Minibinder design against a DUF2695 domain-containing protein

The target is a DUF2695 domain-containing protein from Micrococcaceae, possibly a single domain of it. The binder is an 87-residue miniprotein with three helices.

Target sequence: MEEYTVTELEDALKVVKQLLPPRYECLACYLNRMLASRNCNGLKWCTTYRDLRAPRATAMERKFPDLGGYCDCEVLANIFHINDALWSSAEGGSADDAYVPACHKVRLGTIKPCELWLMRSGVQWGGGVFRSATRAS

Starting binder: QRRRRRRRRRSEEELLEELSEKLEEAIMYLDYIDYRAERYGGGGAARRRARRIRREELRYLRRNHPRAIRQLIRILRRRGFLPPRRQ

Predicted complex (target, then binder):
Amino acid sequence: MEEYTVTELEDALKVVKQLLPPRYECLACYLNRMLASRNCNGLKWCTTYRDLRAPRATAMERKFPDLGGYCDCEVLANIFHINDALWSSAEGGSADDAYVPACHKVRLGTIKPCELWLMRSGVQWGGGVFRSATRAS
Amino acid sequence: QRRRRRRRRRSEEELLEELSEKLEEAIMYLDYIDYRAERYGGGGAARRRARRIRREELRYLRRNHPRAIRQLIRILRRRGFLPPRRQ
């Protein structure tokens, strides 16, 4: 008996078309895009991303709550932070806040964000929370 | 000459990467077939032809990437996006 039918594969592709992160899209950009039109429900989108693009990140459900991310919206708000320099460098320089830059891409297998996002790097107070290479001077 | 390196067993990540590339191509192709049938066919016969072509492409994918597709379906079932396997 086959493990799945052609009809089940067709159903799977319909689901994947709506859920699959494009190749090299980072977790943060994926969450930002998915939450724009969908409700937050625990770590549903984080775990979907992890299972499809970064299966070796098996500690994610343990580590994200320690960083203040108990659900997808908290992950996006508390663990990832907009790298203002890269979002504000859009052409024109106007105050058009609707602009969302295209993902700068990451390798497959990671849950780390692309350059558009800073990531919380520790639980120490203040200065260690959202460090990036932009302060390397 | 140097001996060929042994191939390592492909990891789950490598299988999903291969499948992801092929799935994106397949989804684009299947969408194109549906678009063409809707725009130029205009009838039930055109839709039946499009479904037949789509099933043939799905059979091709299953035949050529069986492990990657099995892994995909297992993931989708685990996350509740597909119903559990039938008995």

The site spans the target's N-terminus and first helix, the loop after it, a stretch from K44 to R56, and L108. It mixes hydrophobic side chains with charges of both signs.

All structures and outcomes here come from prediction, and none from experiment. Each step modifies the reference, the best design so far, and is compared with it.

Step 1. E21P replaces a glutamate in binder helix 1 that lies against target R23 and forms a salt bridge with it. The variant ranks worse and is dropped. Proline still touches R23 but cannot pair with its charge, which may be the cost here.

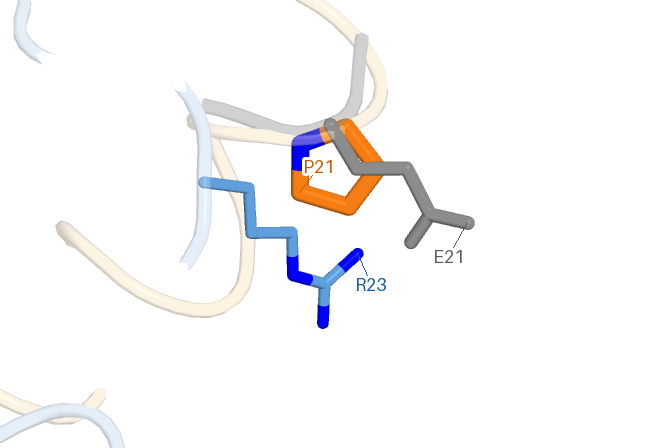
Binder replacement E21P beside target R23, with the old side chain gray, the new one orange and target residues blue. These views use one predicted model apiece and draw its polar contacts as dashes; the text follows the consensus of the predictions, so the two can differ.

Step 2. F81M changes a residue in the binder's tail that rests against target V15, L19, K44 and T48. The modelled interface deteriorates, so phenylalanine stays. Methionine reaches only L19 and T48, suggesting that a flexible chain fills this patch less well than a broad ring.

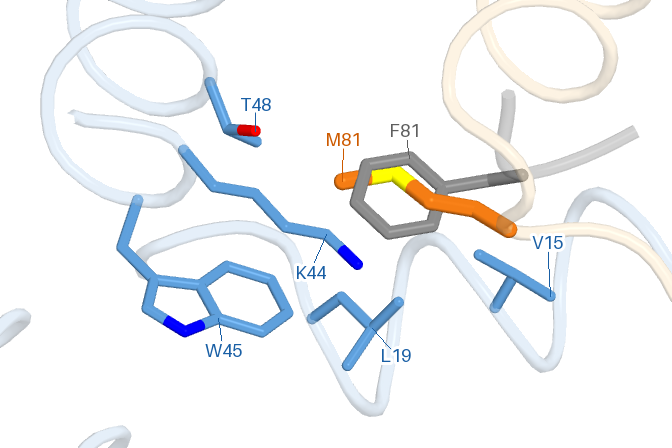
F81M with target V15, L19, K44, W45 and T48.

Step 3. S20W replaces a helix 1 serine that hydrogen-bonds to target R53. This design is predicted to bind better and becomes the reference. Tryptophan spreads across target V16, L20, R23, L52 and R53. Covering that largely nonpolar surface probably outweighs losing both the hydrogen bond and binder E24's salt bridge to R53.

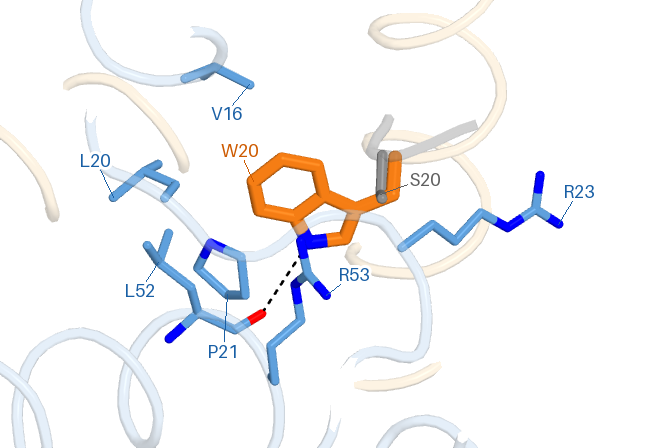
S20W with target V16, L20, P21, R23, L52 and R53.

Step 4. H65Y alters a binder loop residue that has no persistent contact with the target. It scores below the reference and is discarded. Tyrosine only grazes target Y4, and the contacts offer no clear explanation.

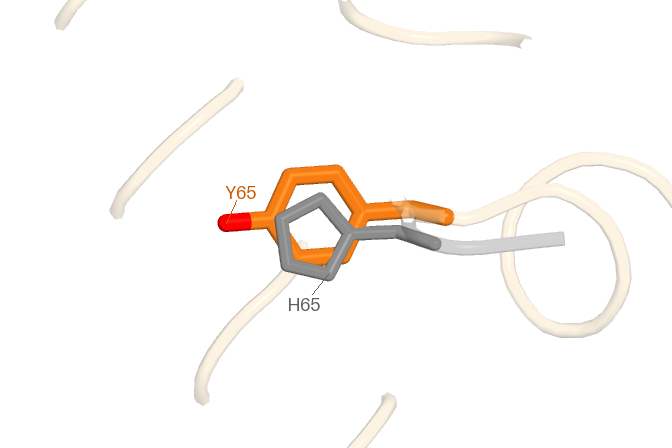
H65Y, with no target residue close enough to be drawn.

Step 5. E21P is now paired with R85N. Binder E21 lies against target R23, and R85, in the tail, forms a salt bridge with target E3. The pair ranks better, and both replacements are carried forward. P21 keeps the R23 contact, while N85 merely brushes target M1, E2 and E3. Neither can take the credit alone, though E21 has already lost its salt bridge in this reference, so proline may cost less than in step 1.

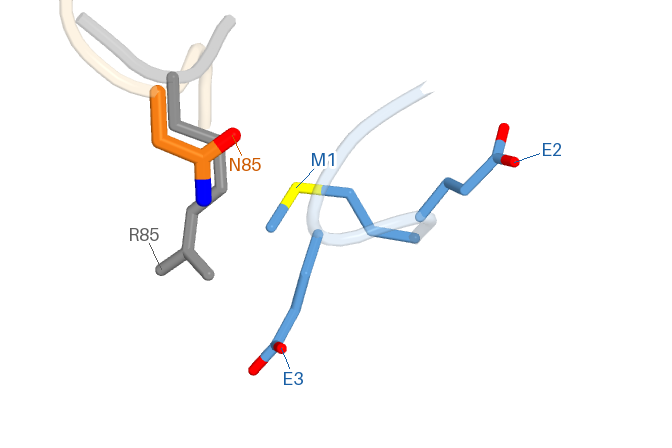
R85N with target M1, E2 and E3.

Step 6. E17D shortens an acidic side chain in helix 1 that touches target L108. The modelled interface improves, giving a new reference. Aspartate retains L108, adds a salt bridge to target R23, and both contacts and hydrogen-bonds to target Y24. The shorter chain seems to put the carboxylate where these partners can share it.

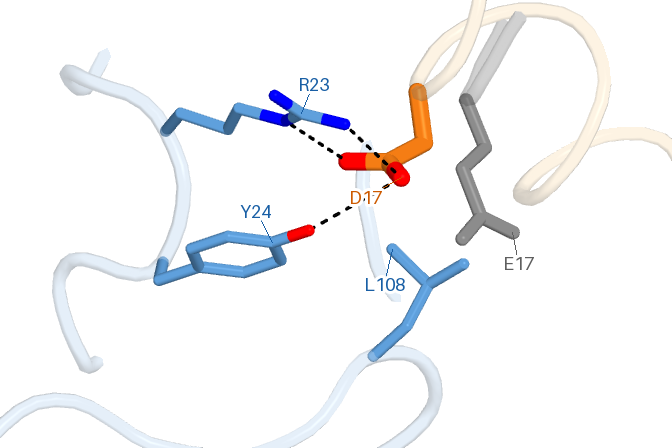
E17D with target R23, Y24 and L108.

Step 7. P21M replaces the helix 1 proline next to target R23. The variant scores far below the reference and is set aside. Methionine also touches R23, but binder D17 loses target Y24 and binder E13 loses target L108. Proline may shape the helix to suit these neighbours, a benefit that would depend on the surrounding sequence, given step 1.

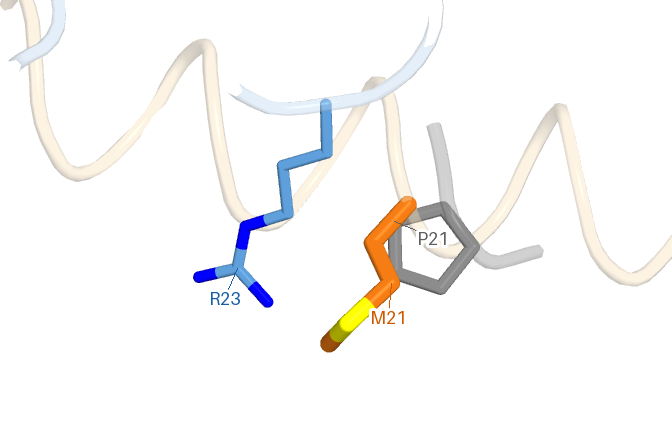
P21M with target R23.

Step 8. F81K puts a charge in place of the ring that sits among target V15, L19, K44, W45 and T48. It ranks far worse and is not kept. The prediction cannot place this binder reliably, so new contacts are unknown. Lysine is plausibly a poor match for a hydrophobic patch already bordered by a lysine.

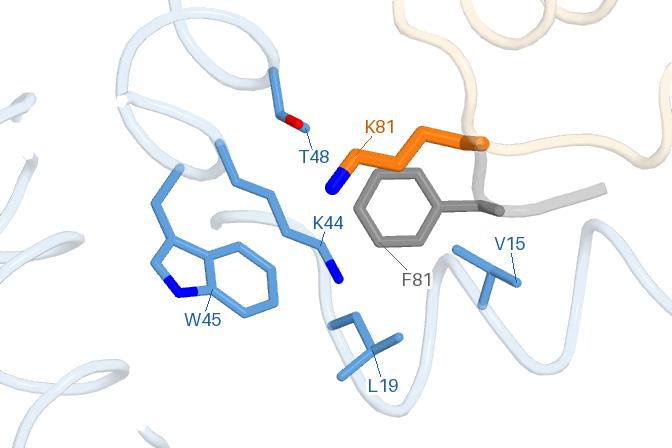
F81K, laid onto the earlier design's pose, with target V15, L19, K44, W45 and T48.

Step 9. D17E and W20S restore two starting residues. Binder D17 engages target R23, Y24 and L108, and W20 now covers target V16 and L20. The variant is predicted to bind far more weakly, and the reference stands. E17 and S20 both turn to target R53, with S20 also touching R23. The Y24 bond and the ring's hydrophobic cover are gone, consistent with steps 3 and 6.

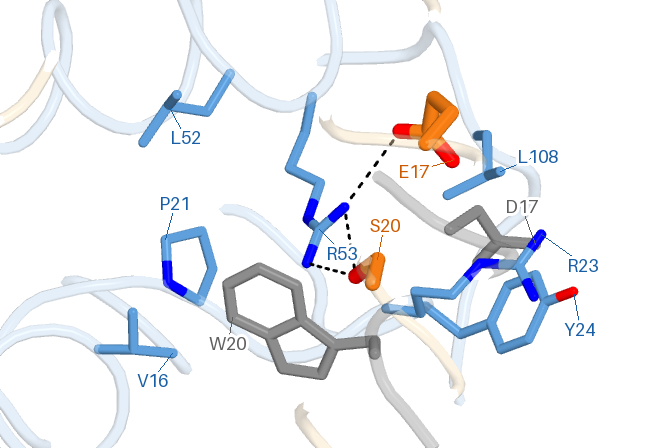
W20S and D17E with target V16, P21, R23, Y24, L52, R53 and L108.

Step 10. R74P replaces an arginine within helix 3 that touches target E2. The modelled interface deteriorates sharply, and arginine is retained. Proline makes no lasting target contact, and distant binder D17 loses target Y24. Lacking a backbone NH, proline may distort this helix and shift the whole binder.

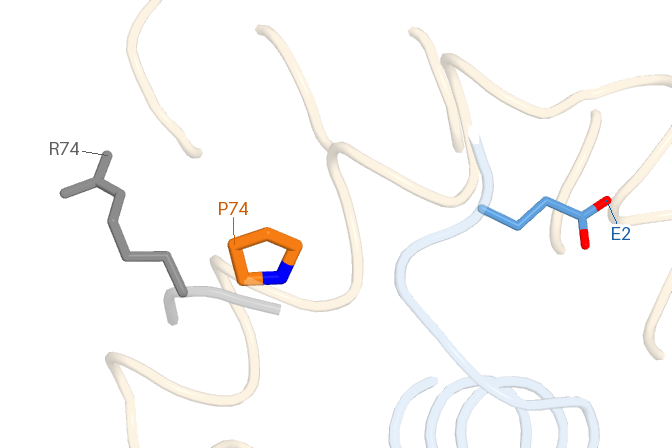
R74P with target E2.

Step 11. R77K changes a helix 3 arginine that forms salt bridges with target E2 and E8 and hydrogen-bonds to the backbone of target E3. The ranking is about the same, so the reference holds. Lysine keeps only the E8 bridge, which suggests that a positive charge there is enough. Binder D17's hydrogen bond to target Y24 also disappears, so that loss alone need not be costly.

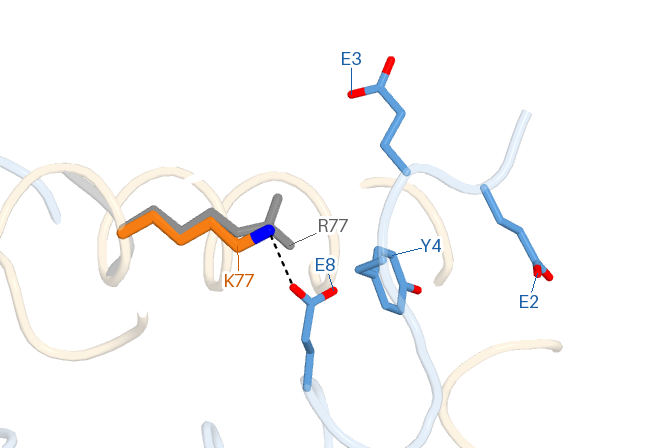
R77K with target E2, E3, Y4 and E8.

Step 12. R54Q and I69K come together. R54, in helix 2, forms a salt bridge with target E10, and I69, in helix 3, rests against target Y4 and L9. The pair scores far below the reference and is dropped. No dependable binding arrangement emerges. Removing a charge pair or putting a charge on a nonpolar surface could each be responsible.

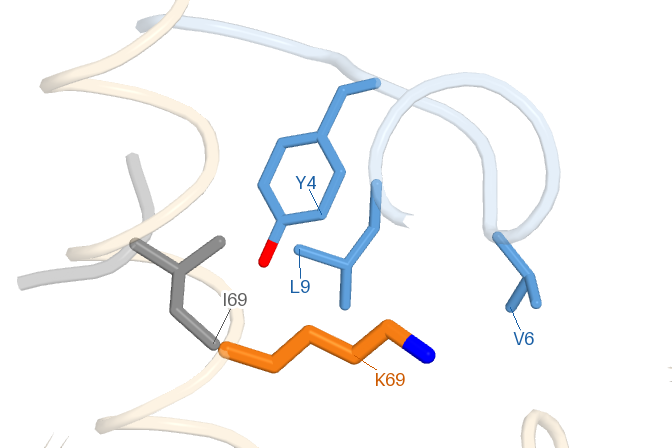
I69K, laid onto the earlier design's pose, with target Y4, V6 and L9.

Step 13. R59Q neutralizes a helix 2 residue in marginal contact with target V6. The predicted binding is essentially unchanged, and the replacement is not adopted. Glutamine is just as peripheral, so this charge appears to contribute little.

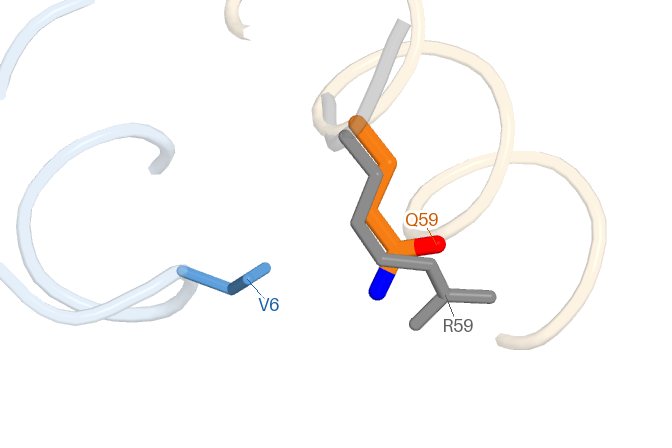
R59Q with target V6.

Step 14. L23S replaces a helix 1 leucine that lies against target L13 and V16. This design is predicted to bind far worse, so leucine remains. Serine touches only L13, and binder D17 trades target Y24 for R53. A small polar side chain probably leaves this hydrophobic seam underfilled, letting the helix shift.

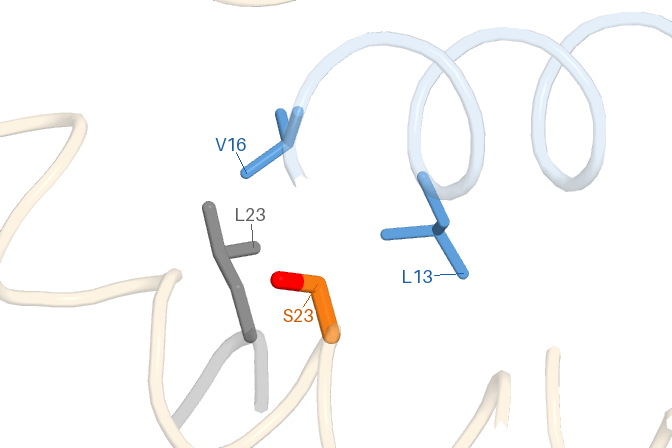
L23S with target L13 and V16.

Step 15. E14M and W20S both alter helix 1, where E14 skims target L108 and W20 covers target V16 and L20. The variant ranks far worse and is discarded. M14 finds no stable partner, S20 hydrogen-bonds to target R53, and binder D17 loses its bridge to target R23. Step 3 makes the missing tryptophan a likely cause, though methionine's share is unknown.

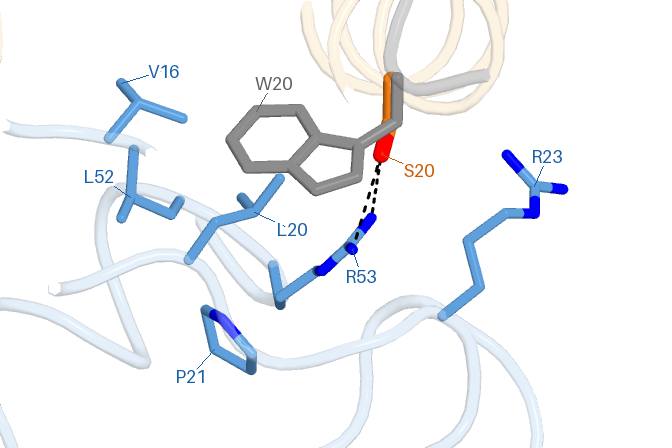
W20S with target V16, L20, P21, R23, L52 and R53.

Step 16. P66F replaces the proline at the start of helix 3, which only just reaches target Y4. The result scores far below the reference, which stays in place. Phenylalanine contacts target E3 and Y4, and its backbone hydrogen-bonds to Y4, yet binder D17 loses target Y24 and binder E13 loses target L108. The local gain may come with a less favorable seating of the binder overall.

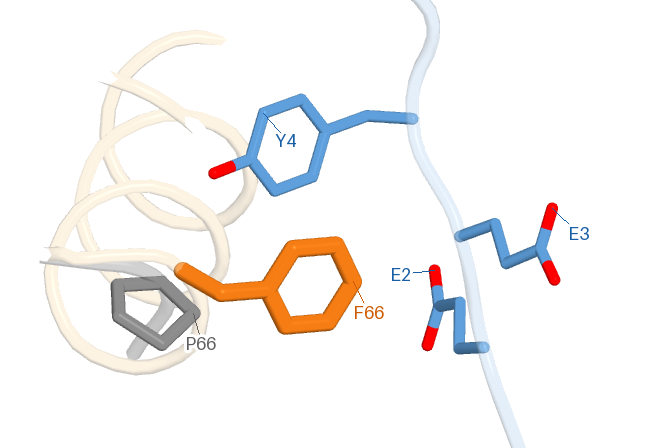
P66F, with the old binder laid onto the new pose, beside target E2, E3 and Y4.

Step 17. R70L and L82W change helix 3 and the tail. R70 touches target M1 and E2, while L82 touches target D11 and A12. The variant is predicted to bind more weakly, and neither replacement is kept. L70 meets target E2 and Y4, and W82 adds target E8 to leucine's partners. Extra hydrophobic character may be of little use on this acidic surface, but the two effects cannot be separated.

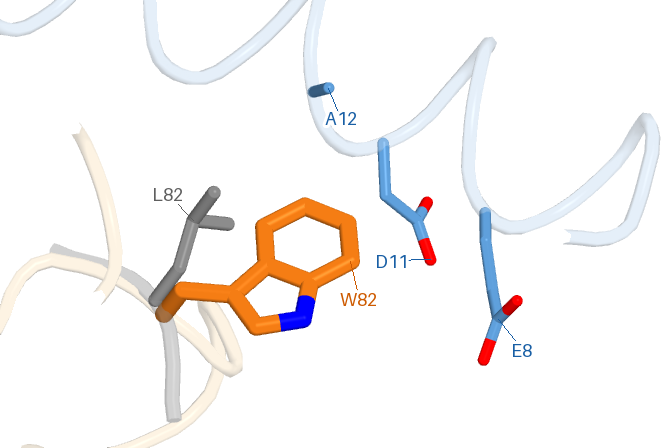
L82W with target E8, D11 and A12.

Step 18. I75N and R77H both lie in helix 3. I75 rests against target D51 and L52, and R77 engages target E2, E3 and E8. The modelled interface deteriorates greatly, leaving the reference unchanged. Neither new residue holds a target contact. Asparagine is more polar than isoleucine, and histidine is short and mostly uncharged, so either or both could explain the drop.

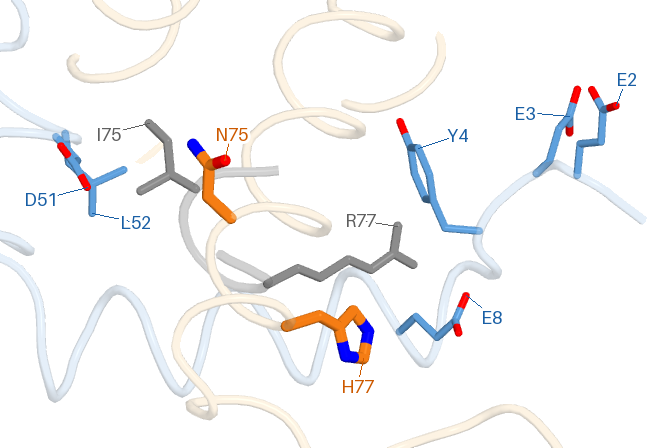
R77H and I75N with target E2, E3, Y4, E8, D51 and L52.

The best design overall comes from step 6 and carries E17D, S20W, E21P and R85N. It ranks far better than the start, and its interface is predicted with confidence.

Final binder: QRRRRRRRRRSEEELLDELWPKLEEAIMYLDYIDYRAERYGGGGAARRRARRIRREELRYLRRNHPRAIRQLIRILRRRGFLPPNRQ

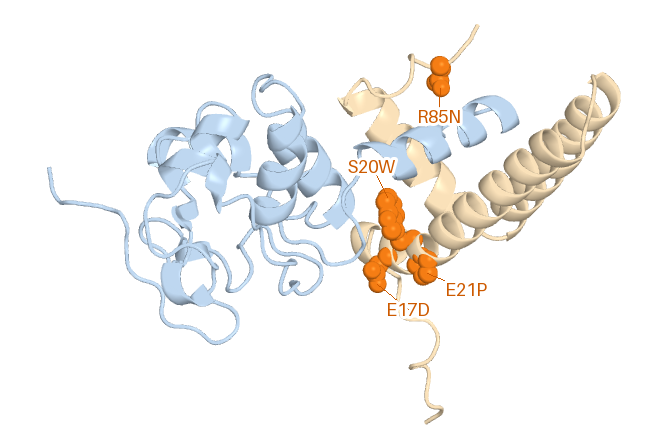
The final complex, with the target pale blue, the binder pale orange and side chains that differ from the start as orange spheres.

For this target, the predictions favor hydrophobic cover along its first helix and the neighbouring surface. That means a large aromatic at binder position 20 over target V16 and L20, leucine at 23 against target L13 and V16, and phenylalanine at 81 in the patch around target V15, L19 and W45. Binder I69 and I75 extend this cover, though neither is tested alone, and I27, L58 and L76 contribute contacts without being tested.

Around that centre, the predictions favor a short acid at binder position 17 facing target R23 and Y24, and a positive charge, arginine or lysine, at 77 facing target E8. Binder R54 pairs with target E10, although its separate value is unknown. Proline suits position 21 in the final sequence but not in the starting one, while position 59 tolerates losing its charge.

The predictions argue against small polar residues at binder positions 20 and 23, methionine or lysine at 81, and proline at 74 within helix 3. They also disfavor the aromatics tried at the peripheral positions 65 and 66, where added contact does not bring a better modelled interface.